# Side-chain replacements in a nanobody against a DUF3828 protein

The nanobody covered a loop-rich surface of its target, a DUF3828 domain-containing protein from Chromobacteriaceae. Aspartates and glutamates lay there among hydrophobic side chains, including a tryptophan and several leucines. All structures and binding outcomes here were computed, and none was measured experimentally.

Target sequence: MMNASIPLLCLALAAPIASAAGAPQAMLENYLAKDAAGMRLQEYPAARYFANYQDEPGWDMVTLITGYGVQPQQCGPRRCEFVVRYQLDPTRPSDEQAKPHPKGGEEKARYVVVKQGGGWKIDSGSMREPHVKRGALR

Starting nanobody: EVQLQESGGGLVQAGGSLRLSCAASGSSIRGYILGWYRQAPGKQREVVAVIFTRGFKLYVDSVKGRFTISRDNAKNTVYLQMNSLKPEDTAVYYCNVRSAKNASKFEWGKGTLVTVSS

Structure prediction before any mutation:
């Protein structure tokens, strides 16, 4: 005789909640996409993305990129760390002064994302110069 | 506060040239990143060229080799030399200043119309 009773508990007591790594990574990726599109060279306020922001620290150069990838490292309930791997743009404009990237290359950057208020923000100690895709400057 | 006044816009035939000027008052531009932006009808305002405090320049690809941004700190003025103009360069052109010490401090000019006829 096999147990053939329909489980009354098939009503699943818990649906999956959005992954804990999803929200802080999604926020970081939204910032990186905006930065790559030239937000910090345009009107967009970068402040909404950073924890403990008062004034945006100055910058007087940009890094040109062709793309980036995001790798989560350690995540806790209130703090996540990421490594962002930027693919550097090998194109050297004739009248631009930027670090030469003759083979393109890769830049690793560490980002710390912290819970603040009702959301996730980038720790201001992670702030870097703008990283911009040339073709996305429209 | 920095106040900005653009000039030099107008109507020009394709292949022609214009020089835009943006005179700043109220503060020196020495500590500012300067830029030219443009807005075509029905589009968002877009960067054209930026010049940093040490003279480093960045151009959007569509204008590279045709446009030159420059600054004259003694005259408190930023320029955009526009050569080989195309109908697709038609837009309102704005200058912008952004403090290199505090990127939250920036000002826009009122704009100058450039029309490039075919």
């Amino acid at each position: 005789m096999m147990n053939a009773s329909i489980p009354l508990l098939c009503l699943a007591l818990a649906a999956p909640i959005a992954s804990a790594a999803g929200a802080p990574q999604a926020m970081l990726e939204n910032y990186l996409a905006k930065d790559a599109a030239g937000m910090r060279l345009q009107e967009y306020p970068a402040a909404r993305y950073f924890a403990n922001y008062q004034d945006e620290p100055g910058w007087d150069m940009v890094t040109l990129i062709t793309g980036y990838g995001v790798q989560p490292q350690q995540c806790g309930p209130r703090r996540c760390e990421f490594v962002v791997r930027y693919q550097l743009d090998p194109t050297r404009p004739s009248d631009e002064q930027a670090k030469p990237h003759p083979k393109g290359g890769e830049e690793k950057a560490r980002y710390v994302v912290v819970k603040q208020g009702g959301g996730w923000k980038i720790d201001s100690g992670s702030m870097r110069e703008p990283h911009v895709k040339r073709g996305a400057l429209r | 506060e920095v106040q900005l006044q653009e000039s030099g816009g107008g109507l020009v035939q394709a292949g022609g040239s214009l020089r835009l000027s943006c005179a700043a008052s109220g503060s020196s531009i020495r500590g500012y990143i300067l830029g030219w932006y443009r807005q075509a009808p029905g589009k968002q305002r877009e960067v054209v060229a930026v010049i940093f405090t040490r003279g480093f320049k960045l151009y959007v690809d569509s204008v590279k080799g045709r446009f030159t941004i420059s600054r004259d700190n003694a005259k408190n003025t930023v320029y955009l030399q526009m050569n080989s103009l195309k109908p697709e360069d038609t837009a309102v052109y704005y200058c912008n200043v952004r403090s290199a010490k505090n990127a939250s401090k920036f000002e826009w000019g009122k704009g100058t119309l450039v029309t490039v006829s075919s």

Residues were numbered sequentially along each chain, without an antibody numbering scheme. Each mutant was made from, and compared with, the parent sequence, meaning the best nanobody up to that point.

## Arginine 98 to valine

Replacing arginine 98 with valine in CDR3 was predicted to weaken binding greatly. Arg98 had rested against the target's Trp59, whereas the mutant could not be placed reliably. Valine may have been too short to substitute.

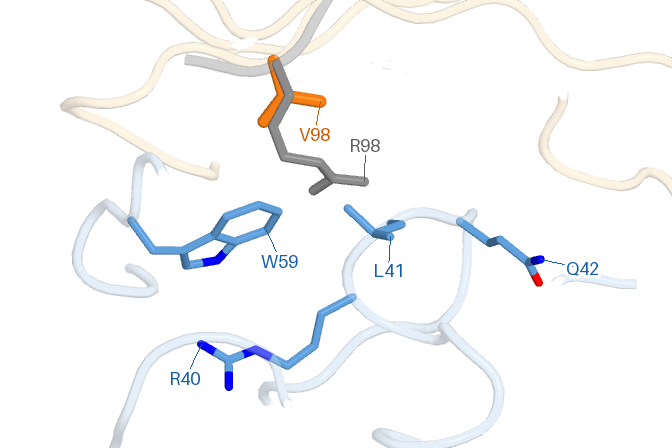
Arginine 98 (gray) to valine (orange), overlaid on the parent pose near target Leu41 and Trp59 (blue). These views use one predicted model apiece and draw its polar contacts as dashes; the text follows the consensus of the predictions, so the two can differ.

## Phenylalanine 56 to tryptophan, leucine 58 to glutamate

The predicted effect of these CDR2 replacements was strongly negative. Phe56 had touched target residues Glu96, Gln97 and Ala98, and Leu58 the target's Leu64 and Leu137. No dependable complex emerged. A charge among leucines was a plausible cause, although neither replacement was tested alone.

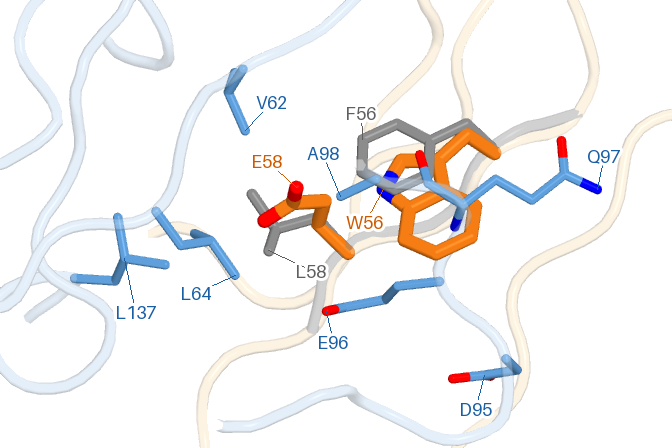
Phenylalanine 56 to tryptophan and leucine 58 to glutamate, overlaid near target Gln97 and Leu137.

## Phenylalanine 52 to lysine

Predicted affinity was far lower with lysine at CDR2 position 52. The phenylalanine ring had lain along target Trp59, Asp60, Met61 and Val62. The mutant's placement was uncertain, suggesting that a flexible, charged chain could not replace that packing, even near an aspartate.

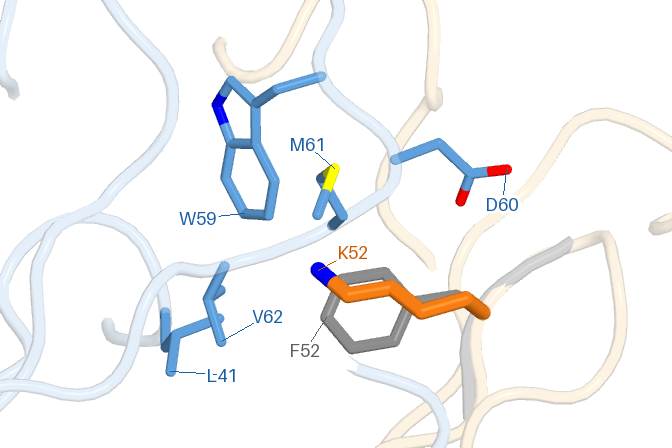
Phenylalanine 52 to lysine, overlaid near target Trp59 through Val62.

## Lysine 101 to leucine

This CDR3 replacement was expected to hurt badly. Lys101 had shared a backbone-to-backbone hydrogen bond with target Gly58. Leucine could in principle make the same bond, so the contacts did not explain why the modelled complex became unreliable.

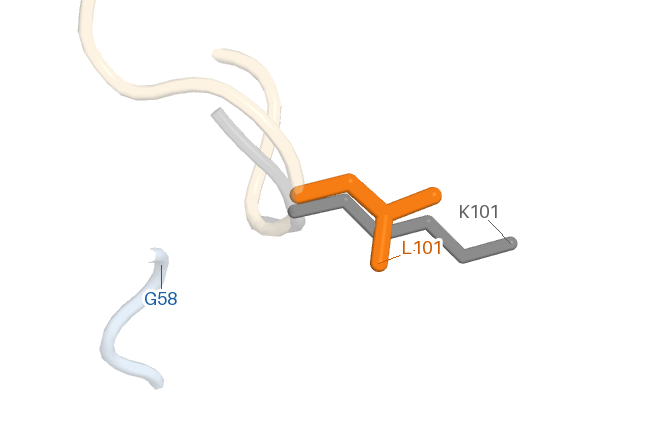
Lysine 101 to leucine, overlaid near target Gly58.

## Phenylalanine 56 to tyrosine, tyrosine 59 to glutamate

Together, these CDR2 replacements were predicted to strengthen binding, and both entered the parent sequence. Position 56 kept its contact with target Ala98, exchanged Glu96 and Gln97 for Met61 and Pro93, and hydrogen-bonded through its backbone to target Asp95. Position 59 gave up its packing and hydrogen bond with that aspartate and only grazed target Ser94 and Arg134. Elsewhere, the nanobody's Ser104 gained contact with target Asp55. This mutant alone could not apportion the credit.

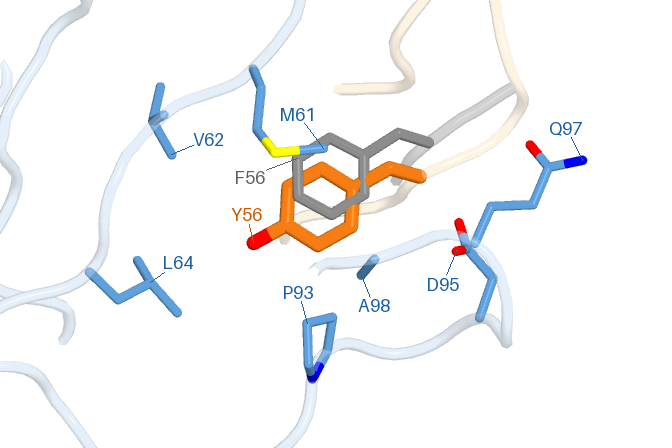
Phenylalanine 56 to tyrosine, with target Met61, Pro93, Asp95 and Ala98.

## Phenylalanine 52 to serine

Serine at position 52 was predicted to be very harmful. Where the ring had covered target Trp59 through Val62, the mutant found no convincing fit. As with lysine, losing a broad hydrophobic face was the likely cost.

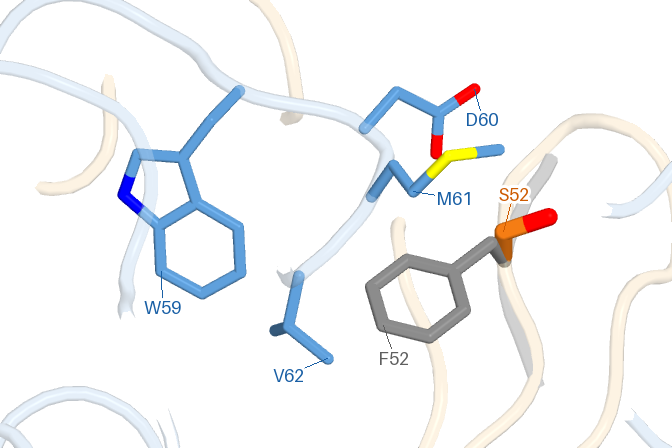
Phenylalanine 52 to serine, overlaid near target Trp59 through Val62.

## Tyrosine 56 to phenylalanine

Restoring phenylalanine 56 while keeping Glu59 lowered predicted affinity. The ring touched target Pro93, Asp95 and Ala98, but the Met61 contact and the hydrogen bond to Asp95 disappeared. New packing between nanobody Arg45 and target Glu43 did not compensate. This reversal isolated a benefit of the tyrosine hydroxyl, perhaps in positioning the residue, and Tyr56 stayed.

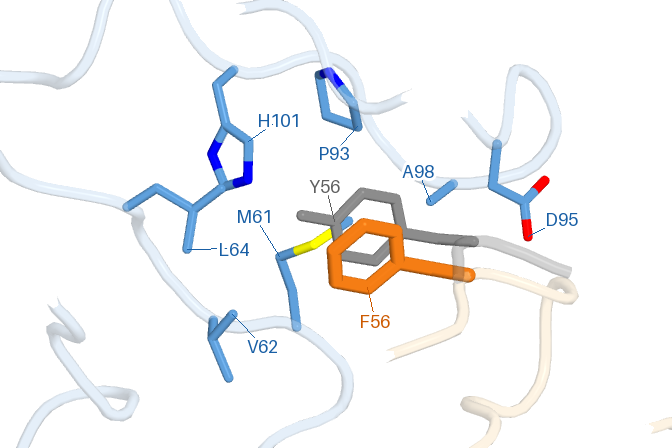
Tyrosine 56 to phenylalanine, with target Met61, Pro93 and Asp95.

## Glycine 55 to alanine, glutamate 59 to arginine

This CDR2 pair had a large negative predicted effect. Gly55 had only brushed target Asp95, and Glu59 target Ser94 and Arg134, so lost contacts hardly explained the mutant's uncertain placement. The loop may have needed glycine's flexibility, or the new arginine may have repelled target Arg134.

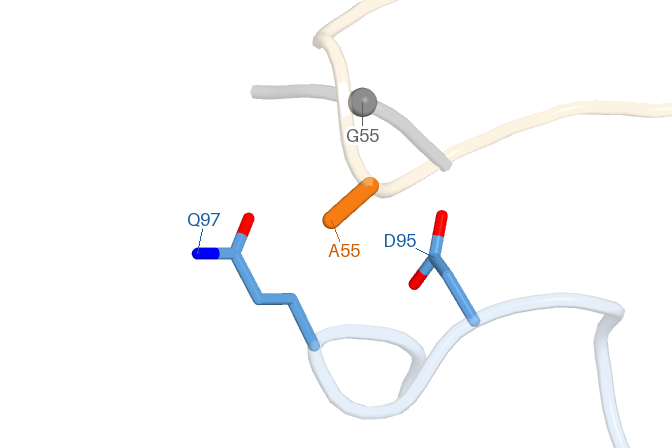
Glycine 55 to alanine, overlaid near target Asp95 and Gln97.

## Alanine 103 to proline

Proline at CDR3 position 103 was expected to help, and it joined the parent sequence. Ala103 had contacted target Glu56 and Trp59, with a backbone hydrogen bond to Glu56. Proline, which has no amide hydrogen, lost that bond but kept both packing contacts and added target Gly58.

The nanobody's Val47 gained contact with target Arg138, and its Arg98 a hydrogen bond to the backbone of target Leu41. Meanwhile, its Phe52 left target Trp59, and its Ser104 lost links to target Asp55 and Glu56. Proline may have stiffened the loop in a shape worth those losses.

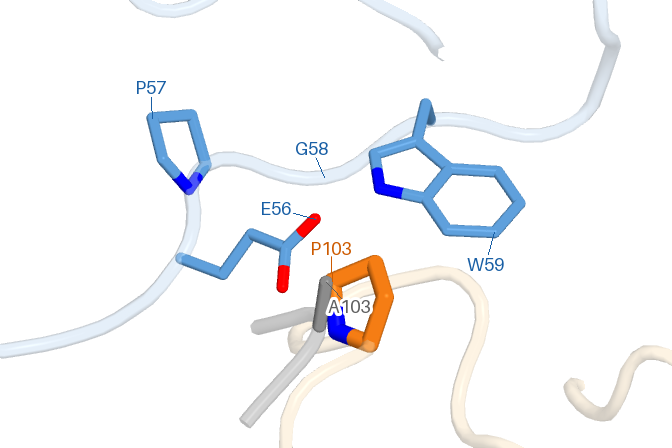
Alanine 103 to proline, with target Glu56 through Trp59.

## Tyrosine 56 to glutamate, leucine 58 to phenylalanine

These replacements were predicted to weaken binding sharply. Tyr56 had nestled against target Met61 and Pro93, and Leu58 against target Leu137, but the mutant had no trustworthy pose. Charge beside nonpolar partners, extra bulk at position 58, or both could have been responsible.

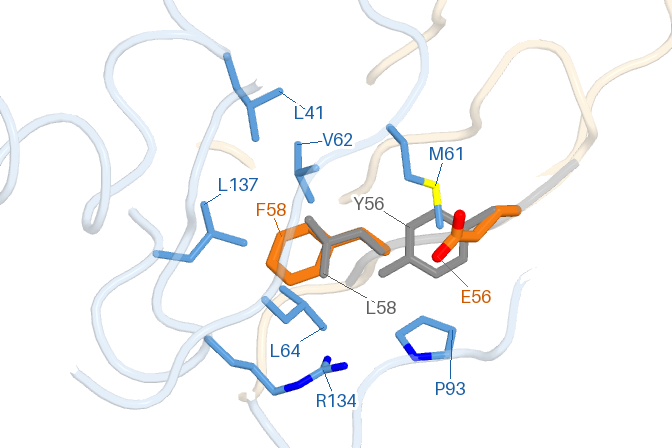
Tyrosine 56 to glutamate and leucine 58 to phenylalanine, overlaid near target Met61, Pro93 and Leu137.

## Arginine 98 to leucine

With leucine at position 98, predicted affinity was much lower. Arg98 had hydrogen-bonded to the backbone of target Leu41 and Gln42 while leaning on Leu41 and Trp59. Like valine, leucine left the complex uncertain, suggesting that arginine's reach and polar tip mattered.

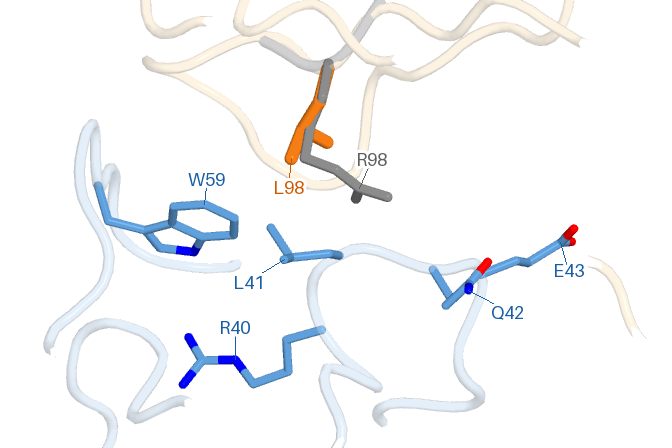
Arginine 98 to leucine, overlaid near target Leu41, Gln42 and Trp59.

## Leucine 58 to glutamine, phenylalanine 106 to proline

This pair was expected to hurt severely. Leu58 had met target Leu137, and Phe106 in CDR3 had met target Glu43. No reliable arrangement remained. Glutamine may have spoiled a hydrophobic contact, or proline may have distorted CDR3.

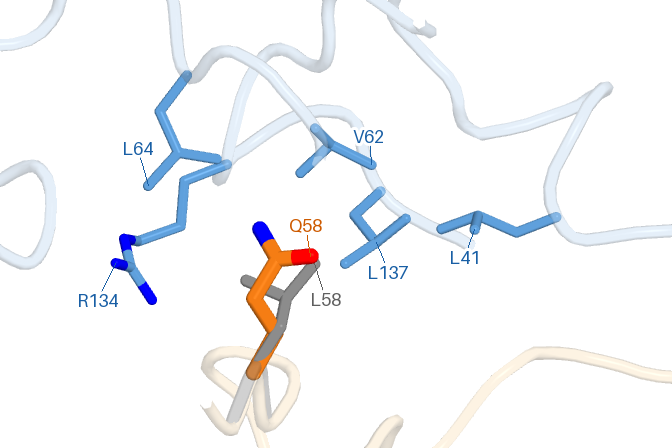
Leucine 58 to glutamine, overlaid near target Leu64 and Leu137.

## Arginine 54 to asparagine, proline 103 to tyrosine

The combination was predicted to be highly harmful. Arg54 in CDR2 had skimmed target Asp60, Asp95 and Gln97, while Pro103 had fitted against target Glu56, Gly58 and Trp59. The mutant's position was unclear, possibly because it lost a positive charge near acidic residues or crowded the proline's site.

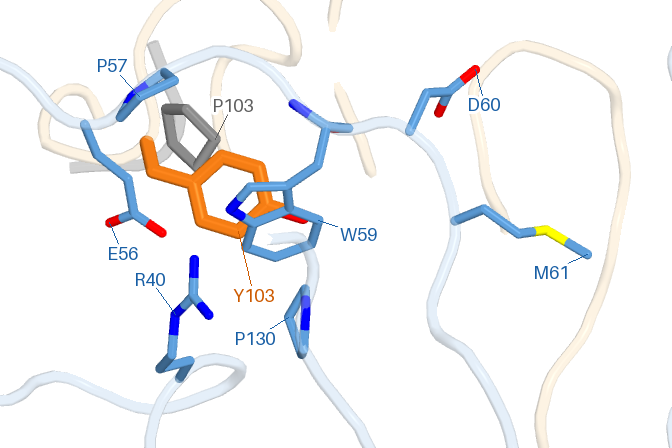
Proline 103 to tyrosine, overlaid near target Glu56 and Trp59.

## Asparagine 102 to lysine

The predicted effect of this CDR3 replacement was negative. Asn102 had rested on target Asp55, whereas lysine found no lasting partner. Contacts also shifted elsewhere: nanobody Arg45 gained a salt bridge with target Glu43, but Val47 lost target Arg138 and Arg98 lost target Trp59. Placing lysine near an aspartate did not ensure that they paired.

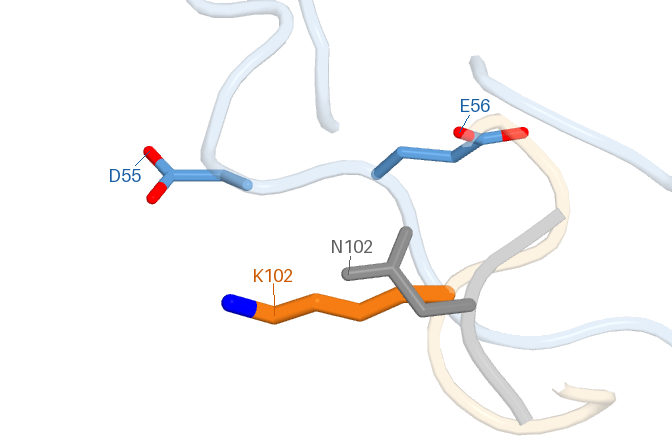
Asparagine 102 to lysine, with target Asp55 and Glu56.

## Phenylalanine 52 to isoleucine, threonine 53 to valine

Predicted affinity fell steeply with these CDR2 replacements. Phe52 had covered target Asp60 through Val62, and Thr53 had hydrogen-bonded to that aspartate through both backbone and side chain. The mutant lacked a credible pose, perhaps for want of the ring, the hydroxyl or both.

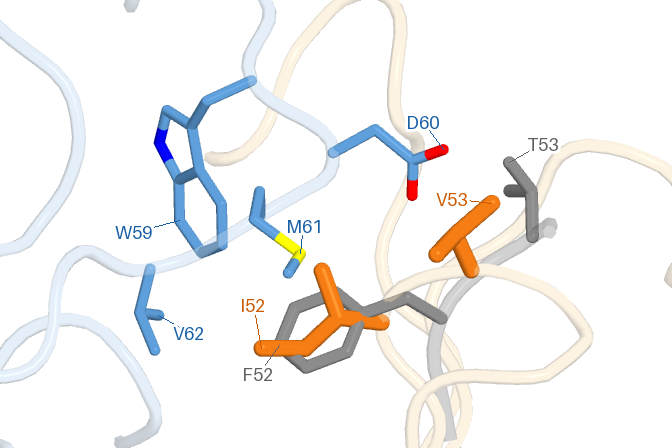
Phenylalanine 52 to isoleucine and threonine 53 to valine, overlaid near target Asp60 through Val62.

## Phenylalanine 52 to tyrosine, leucine 58 to methionine

This mutant was predicted to weaken binding greatly. Phe52 had adjoined target Asp60 through Val62, and Leu58 target Leu137. Even these conservative replacements left no well-defined complex, suggesting a tight shape requirement at one or both positions.

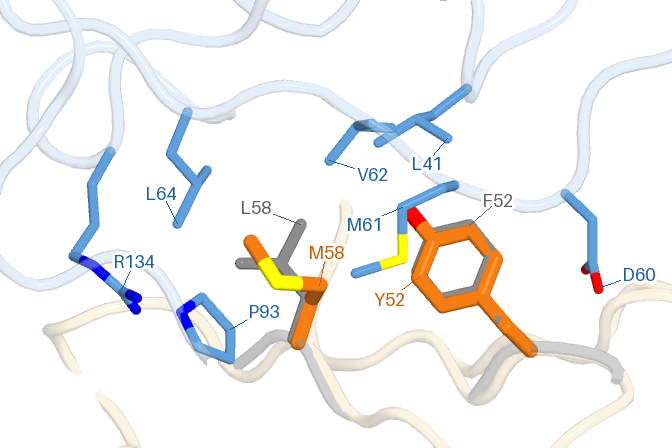
Phenylalanine 52 to tyrosine and leucine 58 to methionine, overlaid near target Met61, Val62 and Leu64.

## The resulting nanobody

The best design carried phenylalanine 56 to tyrosine, tyrosine 59 to glutamate and alanine 103 to proline. Its predicted affinity was far higher than the starting nanobody's, and its interface was modelled with confidence.

Final sequence: EVQLQESGGGLVQAGGSLRLSCAASGSSIRGYILGWYRQAPGKQREVVAVIFTRGYKLEVDSVKGRFTISRDNAKNTVYLQMNSLKPEDTAVYYCNVRSAKNPSKFEWGKGTLVTVSS

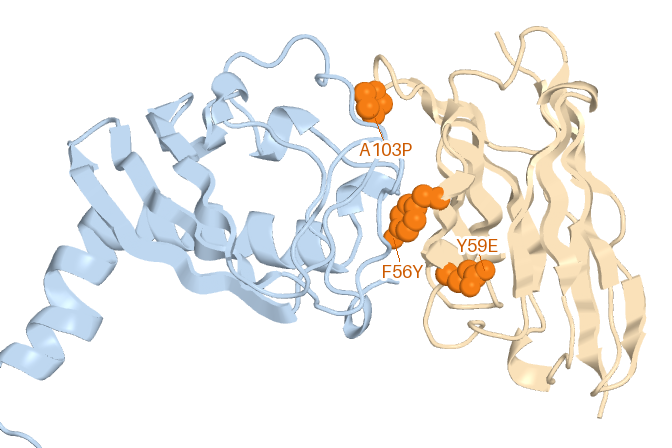
The final complex, with the target pale blue, the nanobody pale orange and the replaced side chains as orange spheres.

## What the predictions favored for this target

In CDR2, the predictions favored phenylalanine at 52 against target Asp60 through Val62, and tyrosine at 56 against target Met61 and Pro93. Hydrogen-bonding Thr53 at target Asp60 and hydrophobic Leu58 at target Leu137 also persisted, although they were replaced only in pairs. Glu59 was never shown to help by itself.

In CDR3, they favored a long, hydrogen-bonding arginine at 98, lysine over leucine at 101, asparagine over lysine at 102, and a compact proline at 103 beside target Trp59. Framework residues Tyr37, Val47 and Val60, never varied, extended the interface around target Leu41 and Leu137.

The predictions argued against removing the ring at nanobody position 52, putting aliphatic residues at 98, or adding lysine merely because a target aspartate lay nearby. Every mutant that altered Leu58 was also expected to bind far more weakly, though always with a second replacement that could have shared the blame.